Researcher: A single tryptophan stands out on a strand of this cold-shock protein from an Actinomycetota bacterium, at the site where an antibody Fv is modelled.

Target: MGTFAATDAPFVEGVLSGLVVEFDSPAGLGYIDSVSGDRYLFHCIAIADGSREITVGQKVLFEIVMRFAKSEAWNIQKND

Starting Fv: VH: QVQLQESGPGLVAPSQSLSITCTVSGFSLTRYIVNWVRQPPGKGLEWLGMINLGGSTNYNSALKSRLSISKDNSKSQVFLKMNSLHTDDTARYYCARSVGYDLDYWGQGTTLTVSS VL: DIVLTQSPASLSASVGETVTITCRASGNLYDILAWYQQKQGKSPQLLVYSADNLEDGVPSRFSGSGSGTQYSLKINSLQPEDFGSYYCQHVLGIRFTFGGGTKLEIK

This is the structural model for those sequences.
């Protein structure tokens, strides 16, 4: 149990590999399945190249951020 | 401690250019988006633009032709440039961090006055 | 671009009252809606994210609600420190938009 400390990031360390399995273009929301079998929500604002579009089936590298106690994919990079 | 601090010229003449620097500490620019927001005296908040973790930018469409945002990750600095200033560009200018859809830490802001 | 219309533009209330501020959108926000508090002379501070989740450290007398195109911020039992301006905010894709603001003044 740590005390609340001033930290720079709610990131879980490590880069994950995964595949985009859903993308709702009007909402800008989708899901990535990691190679370990976990599913992560993402918003297109998290795509590192600045695109608001991503193709279902795209291989990606990504990080996990704990957004207010919930996990979400962040720093999503296309990994062809 | 997460901190953002804006530094700018204070007073600029019309038709000139603005340069404001946001210096950040306590987080990495390679993991967070930095946004620029302004607030004219007595008025609401207006989003100007952002630079993402990978260096890509996006801007308020009404101001896009006059704005440029860049950053230096190693110096923990984000730069806002605005050309062709008008008196109605007079405002308090903020930089603010995001890791998603919301702005969790804000600088104290710096005031720009555009006056002849 | 999405337009966010806040109402009322200004509101007077007494300590201990309950108030509700609304944010209406020109299109579906998919619950991607944040609320900010700005006290006189200070920077805005995040209160609510994703429509109804309180930011850490925000008193439980604040609550967000809504879906689709209509969202609300409710403040139960107003305290002296709650007076100031409130803004809603959305991001459509990669662009941020603020509502026009609501000024909450002590009666």
């Amino acid at each position: 149990m740590g005390t609340f400390a001033a930290t720079d990031a709610p990131f879980v360390e490590g880069v994950l590999s995964g595949l985009v399995v859903e993308f709702d273009s009007p909402a800008g929301l989708g899901y990535i399945d990691s190679v370990s079998g976990d599913r992560y929500l993402f918003h297109c604002i998290a795509i590192a190249d600045g695109s608001r579009e991503i193709t279902v089936g795209q291989k990606v590298l990504f990080e996990i951020v704990m957004r207010f106690a919930k996990s979400e994919a962040w720093n999503i990079q296309k990994n062809d | 401690q997460v901190q953002l601090q804006e530094s700018g010229p204070g007073l600029v003449a019309p038709s000139q250019s603005l340069s404001i620097t946001c210096t950040v500490s306590g987080f990495s620019l390679t993991r967070y988006i930095v946004n620029w927001v302004r607030q004219p005296p007595g008025k609401g908040l207006e989003w100007l633009g952002m630079i993402n973790l990978g260096g890509s930018t996006n801007y308020n469409s009404a101001l896009k032709s006059r704005l440029s945002i860049s950053k230096d990750n190693s110096k923990s600095q984000v730069f806002l440039k605005m050309n062709s200033l008008h008196t109605d560009d007079t405002a308090r200018y903020y930089c603010a961090r995001s890791v998603g859809y919301d702005l969790d830490y804000w600088g104290q802001g710096t005031t720009l006055t555009v006056s002849s | 671009d999405i337009v966010l219309t806040q109402s009322p533009a200004s509101l007077s209330a007494s300590v201990g009252e309950t108030v509700t501020i609304t944010c209406r959108a020109s299109g579906n926000l998919y619950d991607i809606l944040a609320w900010y508090q700005q006290k006189q002379g200070k920077s805005p501070q995040l209160l609510v994210y994703s429509a109804d989740n309180l930011e850490d450290g925000v008193p439980s007398r604040f609550s967000g609600s809504g879906s689709g195109t209509q969202y609300s911020l409710k403040i139960n039992s107003l305290q002296p420190e709650d007076f100031g301006s409130y803004y809603c905010q959305h991001v459509l894709g990669i662009r941020f938009t603020f509502g026009g603001g609501t000024k909450l003044e002590i009666k």

Modeller: That is Trp74, numbering sequentially along each chain, as for the antibody too. Heavy and light mark antibody residues, and the rest are the target's. Every structure and outcome here is computed, not measured, and changes in binding reflect how a structure predictor rates each interface.

Researcher: What do light I32G/N53Y do?

Modeller: The variant ranks far below the reference, our best design so far, and has no reliable pose. Light Ile32 only grazes Ala27, Leu29 and His43, and light Asn53 has no steady partner, so contacts explain little.

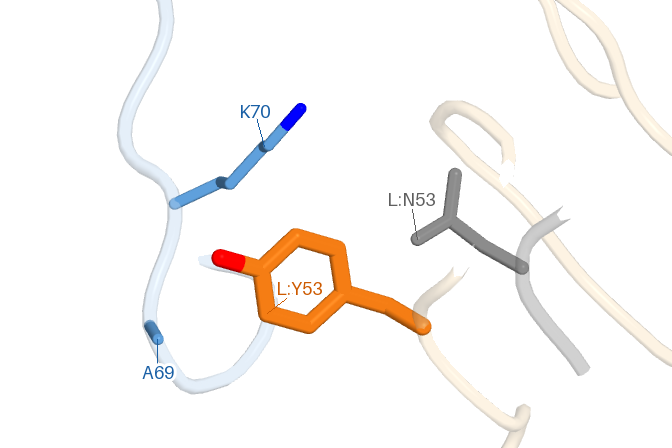
Light N53Y near Ala69 and Lys70, with the old side chain gray, the new orange and target residues blue, as in all close-ups. Here and below, any dashes link polar atoms that lie close in one sampled model; the text follows the consensus of the predictions, so the two can differ.

Researcher: And heavy G26P/R31L?

Modeller: Predicted affinity decreases sharply, and the pose becomes uncertain. Heavy Gly26 skims Thr7 and Asp8, but heavy Arg31 lies against Phe11, forms salt bridges with Glu13 and Glu63, and hydrogen-bonds to Trp74 through a backbone contact. Leucine cannot pair with those acids, though proline could also distort the loop.

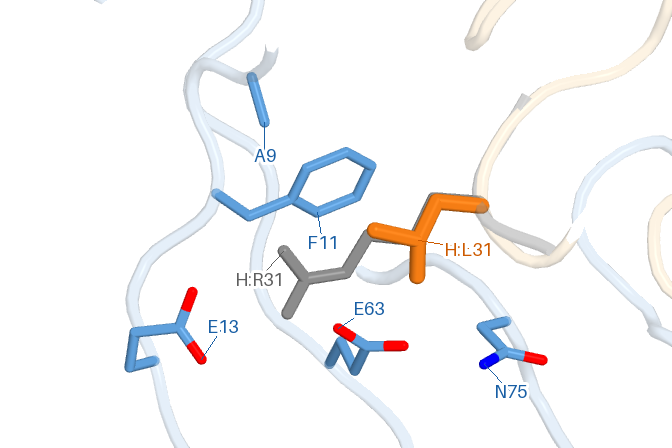
Heavy R31L overlaid on the earlier pose, near Phe11, Glu13 and Glu63.

Researcher: Heavy Y32W with light Y49R?

Modeller: They are predicted to be very harmful, leaving no dependable pose. Heavy Tyr32 rests on Phe11 and light Tyr49 on Phe68. A larger ring or a charge could upset these aromatic pairings.

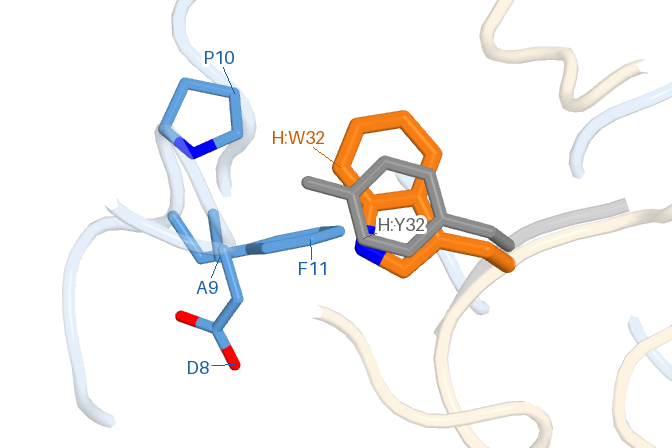
Heavy Y32W overlaid on the earlier pose, near Pro10 and Phe11.

Researcher: What about heavy G26T/Y32N?

Modeller: This ranks lower, with uncertain placement. Asparagine offers Phe11 no ring, while threonine restricts the backbone at heavy 26. Either might matter.

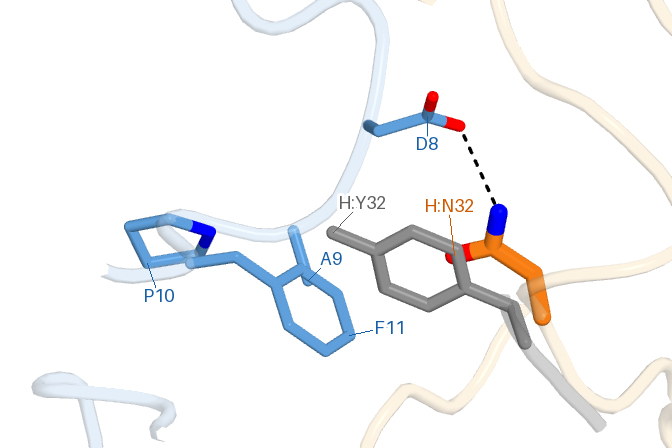
Heavy Y32N near Pro10 and Phe11.

Researcher: Heavy N52A and light E55A?

Modeller: The variant is inferior by the score and has no trustworthy pose. Heavy Asn52 hydrogen-bonds to the backbone of Ile47 and Ala48, which alanine's side chain cannot do. Light Glu55 only brushes Phe68, so the asparagine seems the likelier loss.

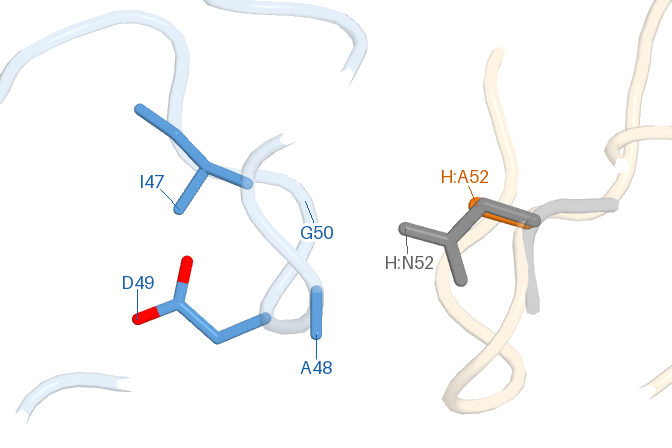
Heavy N52A overlaid on the earlier pose, near Ile47 and Ala48.

Researcher: How do heavy R31I and light Y30L fare?

Modeller: They score far below the reference, and the pose is unresolved. Isoleucine lacks heavy Arg31's charge, and leucine replaces the light Tyr30 ring that covers Pro26 and Ala27.

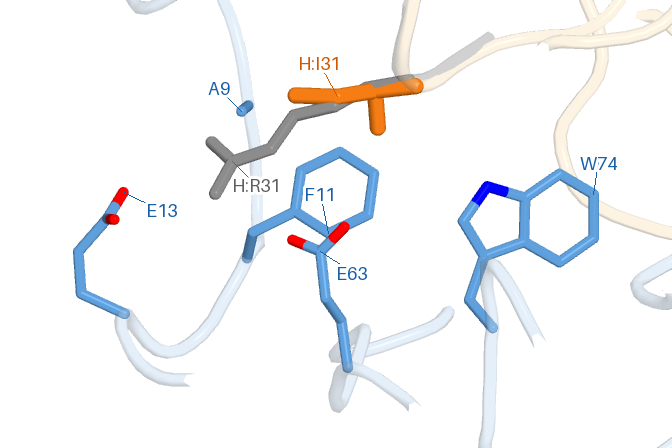
Heavy R31I overlaid on the earlier pose, near Phe11, Glu13 and Glu63.

Researcher: Heavy G100M with light N53D?

Modeller: Predicted affinity increases greatly, and this becomes the reference. Heavy Gly100 hardly reaches Ile45 and Trp74, whereas methionine settles against Val65, Arg67 and Glu72. Light Asp53 gains a salt bridge to Lys70. Heavy Tyr101 adds packing on Glu72 and light Ile94 on Cys44, while light Phe96 leaves Ile45. Filling space and pairing charges may both contribute.

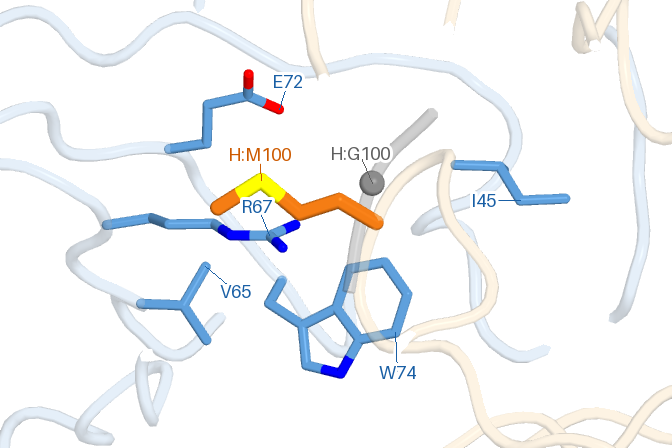
Heavy G100M among Val65, Arg67, Glu72 and Trp74.

Researcher: From there, heavy Y32E and light D56S?

Modeller: That ranks much lower, with no clear pose. Light Asp56 has no stable contact, so suspicion falls on trading heavy Tyr32's ring for a charge beside nonpolar Phe11.

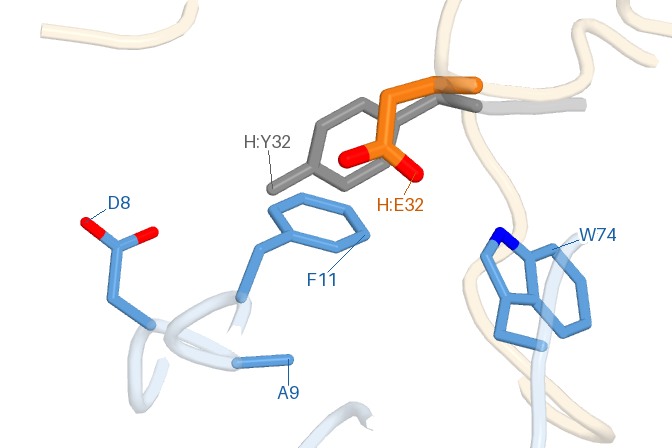
Heavy Y32E overlaid on the earlier pose, near Asp8 and Phe11.

Researcher: Heavy R31F with light G93Y?

Modeller: The pair is predicted to be strongly harmful, and placement is unreliable. Phenylalanine cannot keep heavy Arg31's bridge to Glu63. Light Gly93 skirts His43, Cys44, Ile45 and Arg52, where tyrosine may not fit.

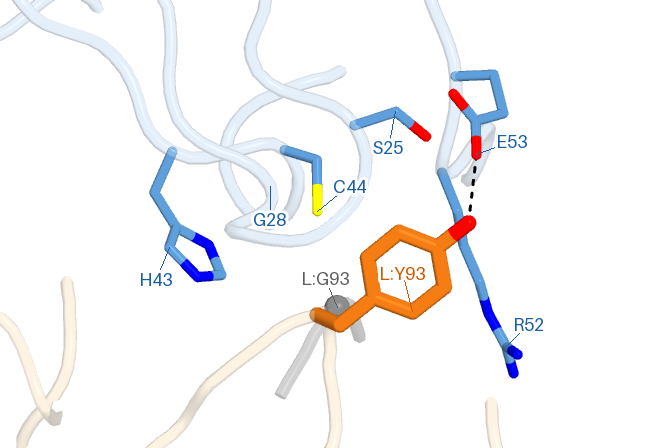
Light G93Y near His43, Cys44 and Arg52.

Researcher: And heavy R31G with light Y30F?

Modeller: Predicted affinity decreases steeply, without a settled pose. Light 30, now against Ala27 and Leu29, loses just a hydroxyl. Heavy 31 loses the whole side chain that meets Phe11 and Glu63, probably the greater cost.

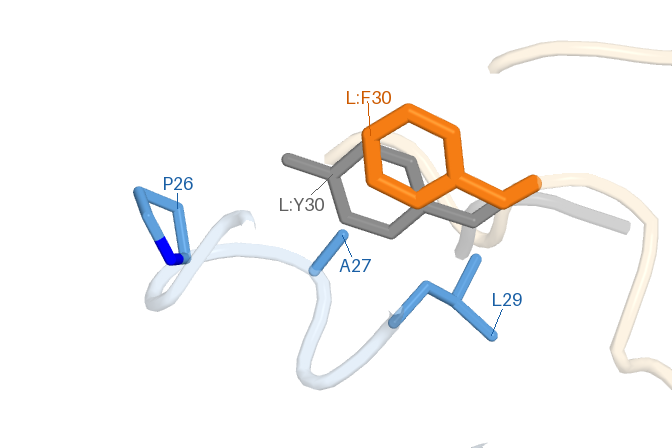
Light Y30F overlaid on the earlier pose, near Ala27 and Leu29.

Researcher: What happens with heavy D104E and light G93V?

Modeller: The variant scores far below the reference. Yet heavy Glu104 bridges to Arg67, which aspartate hardly reaches, light Val93 meets Arg52, and light Phe96 regains Ile45. These contacts do not explain the drop; the light loop may need glycine's flexibility.

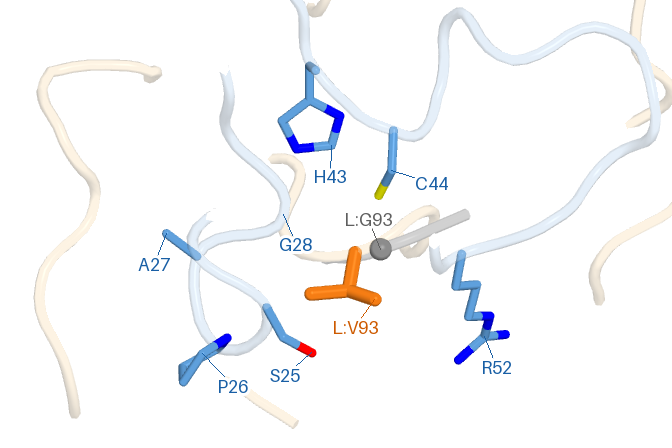
Light G93V near His43, Cys44 and Arg52.

Researcher: Light Y30W/I94L?

Modeller: This is superior by the score and becomes the reference. Light Trp30 covers Ala27 and Leu29 as tyrosine does, with a broader ring. Light Leu94 keeps isoleucine's contacts with Cys44 and Ile45 and also reaches Arg52. Closer nonpolar fit at either position could account for it.

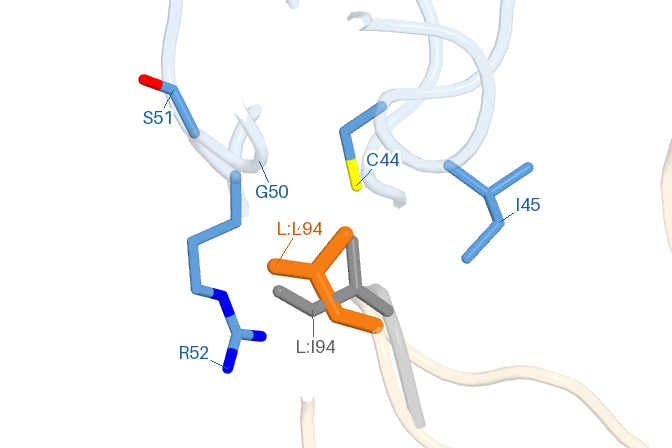
Light I94L beside Cys44, Ile45 and Arg52.

Researcher: Heavy M100L/D102Y?

Modeller: The variant ranks higher, so both edits carry forward. Heavy Leu100 keeps methionine's contacts with Val65 and Glu72 and adds Phe68 and Trp74. Heavy 102 gives up its salt bridge with Arg67 to lay a ring against Phe68, and heavy Asp104 takes over the bridge. Broader hydrophobic coverage apparently outweighs light Tyr49 leaving Arg67 and the like-charged heavy Arg97 sitting close to it.

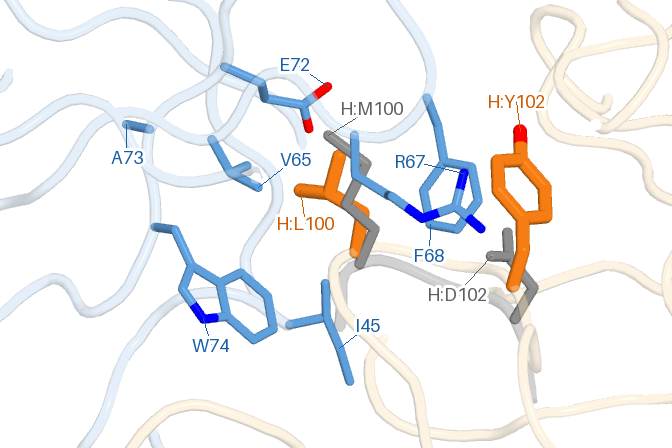
Heavy M100L/D102Y near Val65, Arg67, Phe68 and Trp74.

Researcher: How about heavy S28A/L53Y?

Modeller: It ranks far lower. Heavy 28 loses a faint touch on Asp8. Heavy Tyr53 retains leucine's contacts with Ala48, Trp74 and Asn75, and adds packing on Ala46 and hydrogen bonds to the backbone of Ala46 and Asn75. However, heavy Asn52 loses its bond to Ile47 and heavy Leu100 leaves Phe68, suggesting that the larger ring displaces its neighbours.

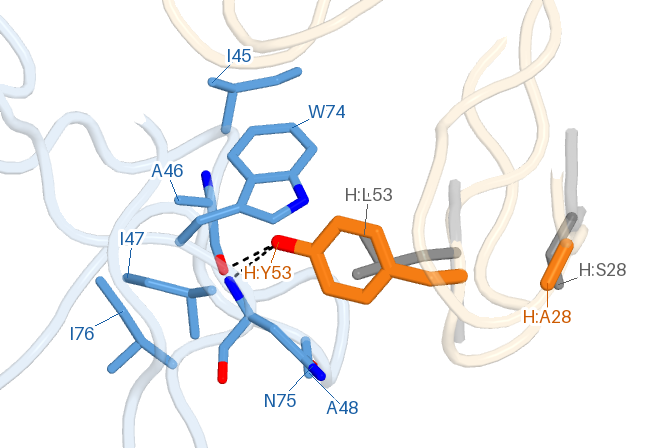
Heavy S28A/L53Y, with Ala46, Ala48, Trp74 and Asn75 drawn.

Researcher: Heavy Y101K and light V91H?

Modeller: Predicted affinity decreases greatly, and the pose is in doubt. Heavy Tyr101 fits against His43, Ile45 and Glu72 and hydrogen-bonds to Glu72. Lysine could pair with that acid but lacks the flat ring. Light Val91 only grazes His43, where histidine might crowd it.

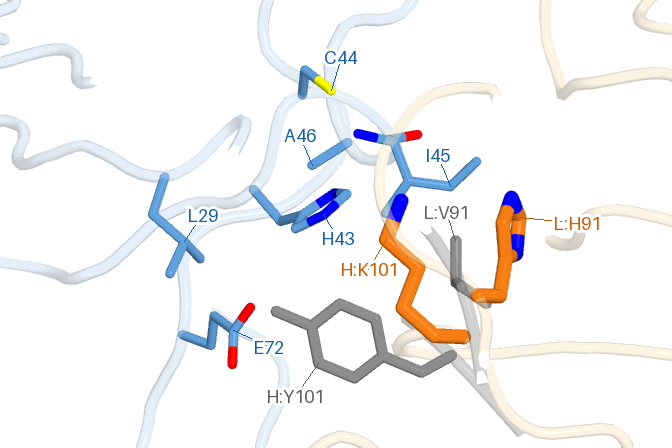
Heavy Y101K and light V91H overlaid on the earlier pose, near His43, Ile45 and Glu72.

Researcher: Heavy Y101F/D104W?

Modeller: This is far inferior by the score, with no credible pose. Phenylalanine keeps the ring but cannot hydrogen-bond to Glu72, and tryptophan removes the acid facing Arg67. The two losses cannot be separated.

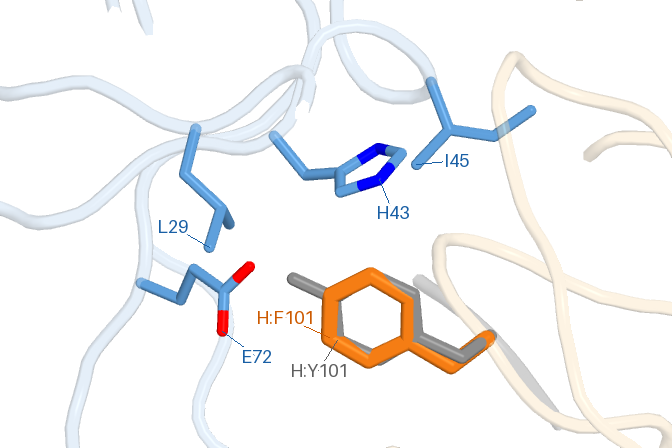
Heavy Y101F overlaid on the earlier pose, near His43, Ile45 and Glu72.

Researcher: And light G93V/L94I?

Modeller: They are predicted to be very harmful. Light Ile94 keeps leucine's partners, light Val93 presses on Cys44 and Arg52, and light Phe96 returns to Ile45. Light Arg95 also comes close to Arg52, which may repel it. Every variant replacing light Gly93 falls steeply, though each carries another edit.

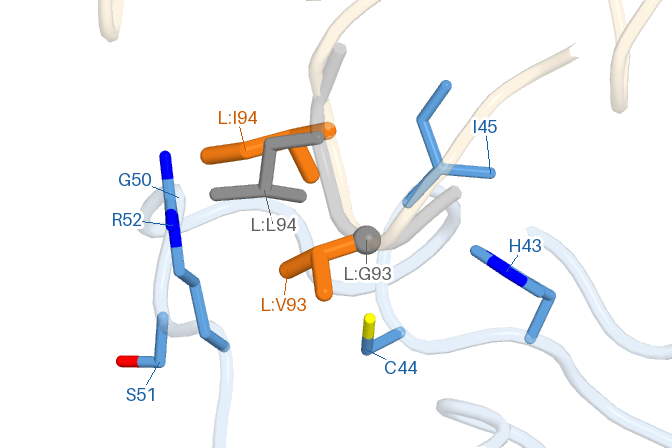
Light G93V/L94I near Cys44, Ile45 and Arg52.

Researcher: Which design stands highest, and what does this target want?

Modeller: The best carries heavy G100L/D102Y and light Y30W/N53D/I94L. It ranks far above the start and has a confidently predicted interface, although light Asp53's bridge to Lys70 is no longer among its contacts.

Final Fv: VH: QVQLQESGPGLVAPSQSLSITCTVSGFSLTRYIVNWVRQPPGKGLEWLGMINLGGSTNYNSALKSRLSISKDNSKSQVFLKMNSLHTDDTARYYCARSVLYYLDYWGQGTTLTVSS VL: DIVLTQSPASLSASVGETVTITCRASGNLWDILAWYQQKQGKSPQLLVYSADDLEDGVPSRFSGSGSGTQYSLKINSLQPEDFGSYYCQHVLGLRFTFGGGTKLEIK

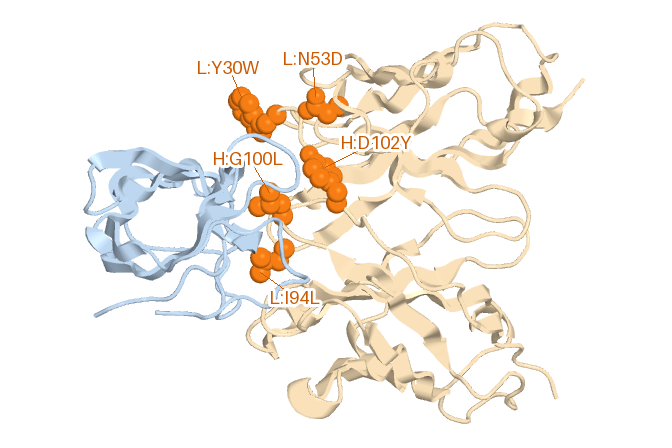
The final complex, target pale blue and antibody pale orange, with side chains that differ from the start as orange spheres.

Modeller: The predictions favor nonpolar cover around Trp74, Val65 and Phe68, supplied by heavy Ile33, Leu53, Val99, Leu100 and Tyr102 and light Tyr49. They also favor a large ring at light 30 against Leu29 and leucine at light 94 against Cys44, Ile45 and Arg52.

Around that packing, they favor heavy Arg31 facing Glu63, heavy Tyr32 on Phe11, heavy Asn52 bonding to the Ile47 and Ala48 backbone, heavy Tyr101 offering both ring and hydroxyl to Glu72, and heavy Asp104 opposite Arg67. They argue against removing those groups or enlarging light Gly93 or heavy Leu53, even when that adds contacts. Since all edits come in pairs, each single-position preference remains an inference.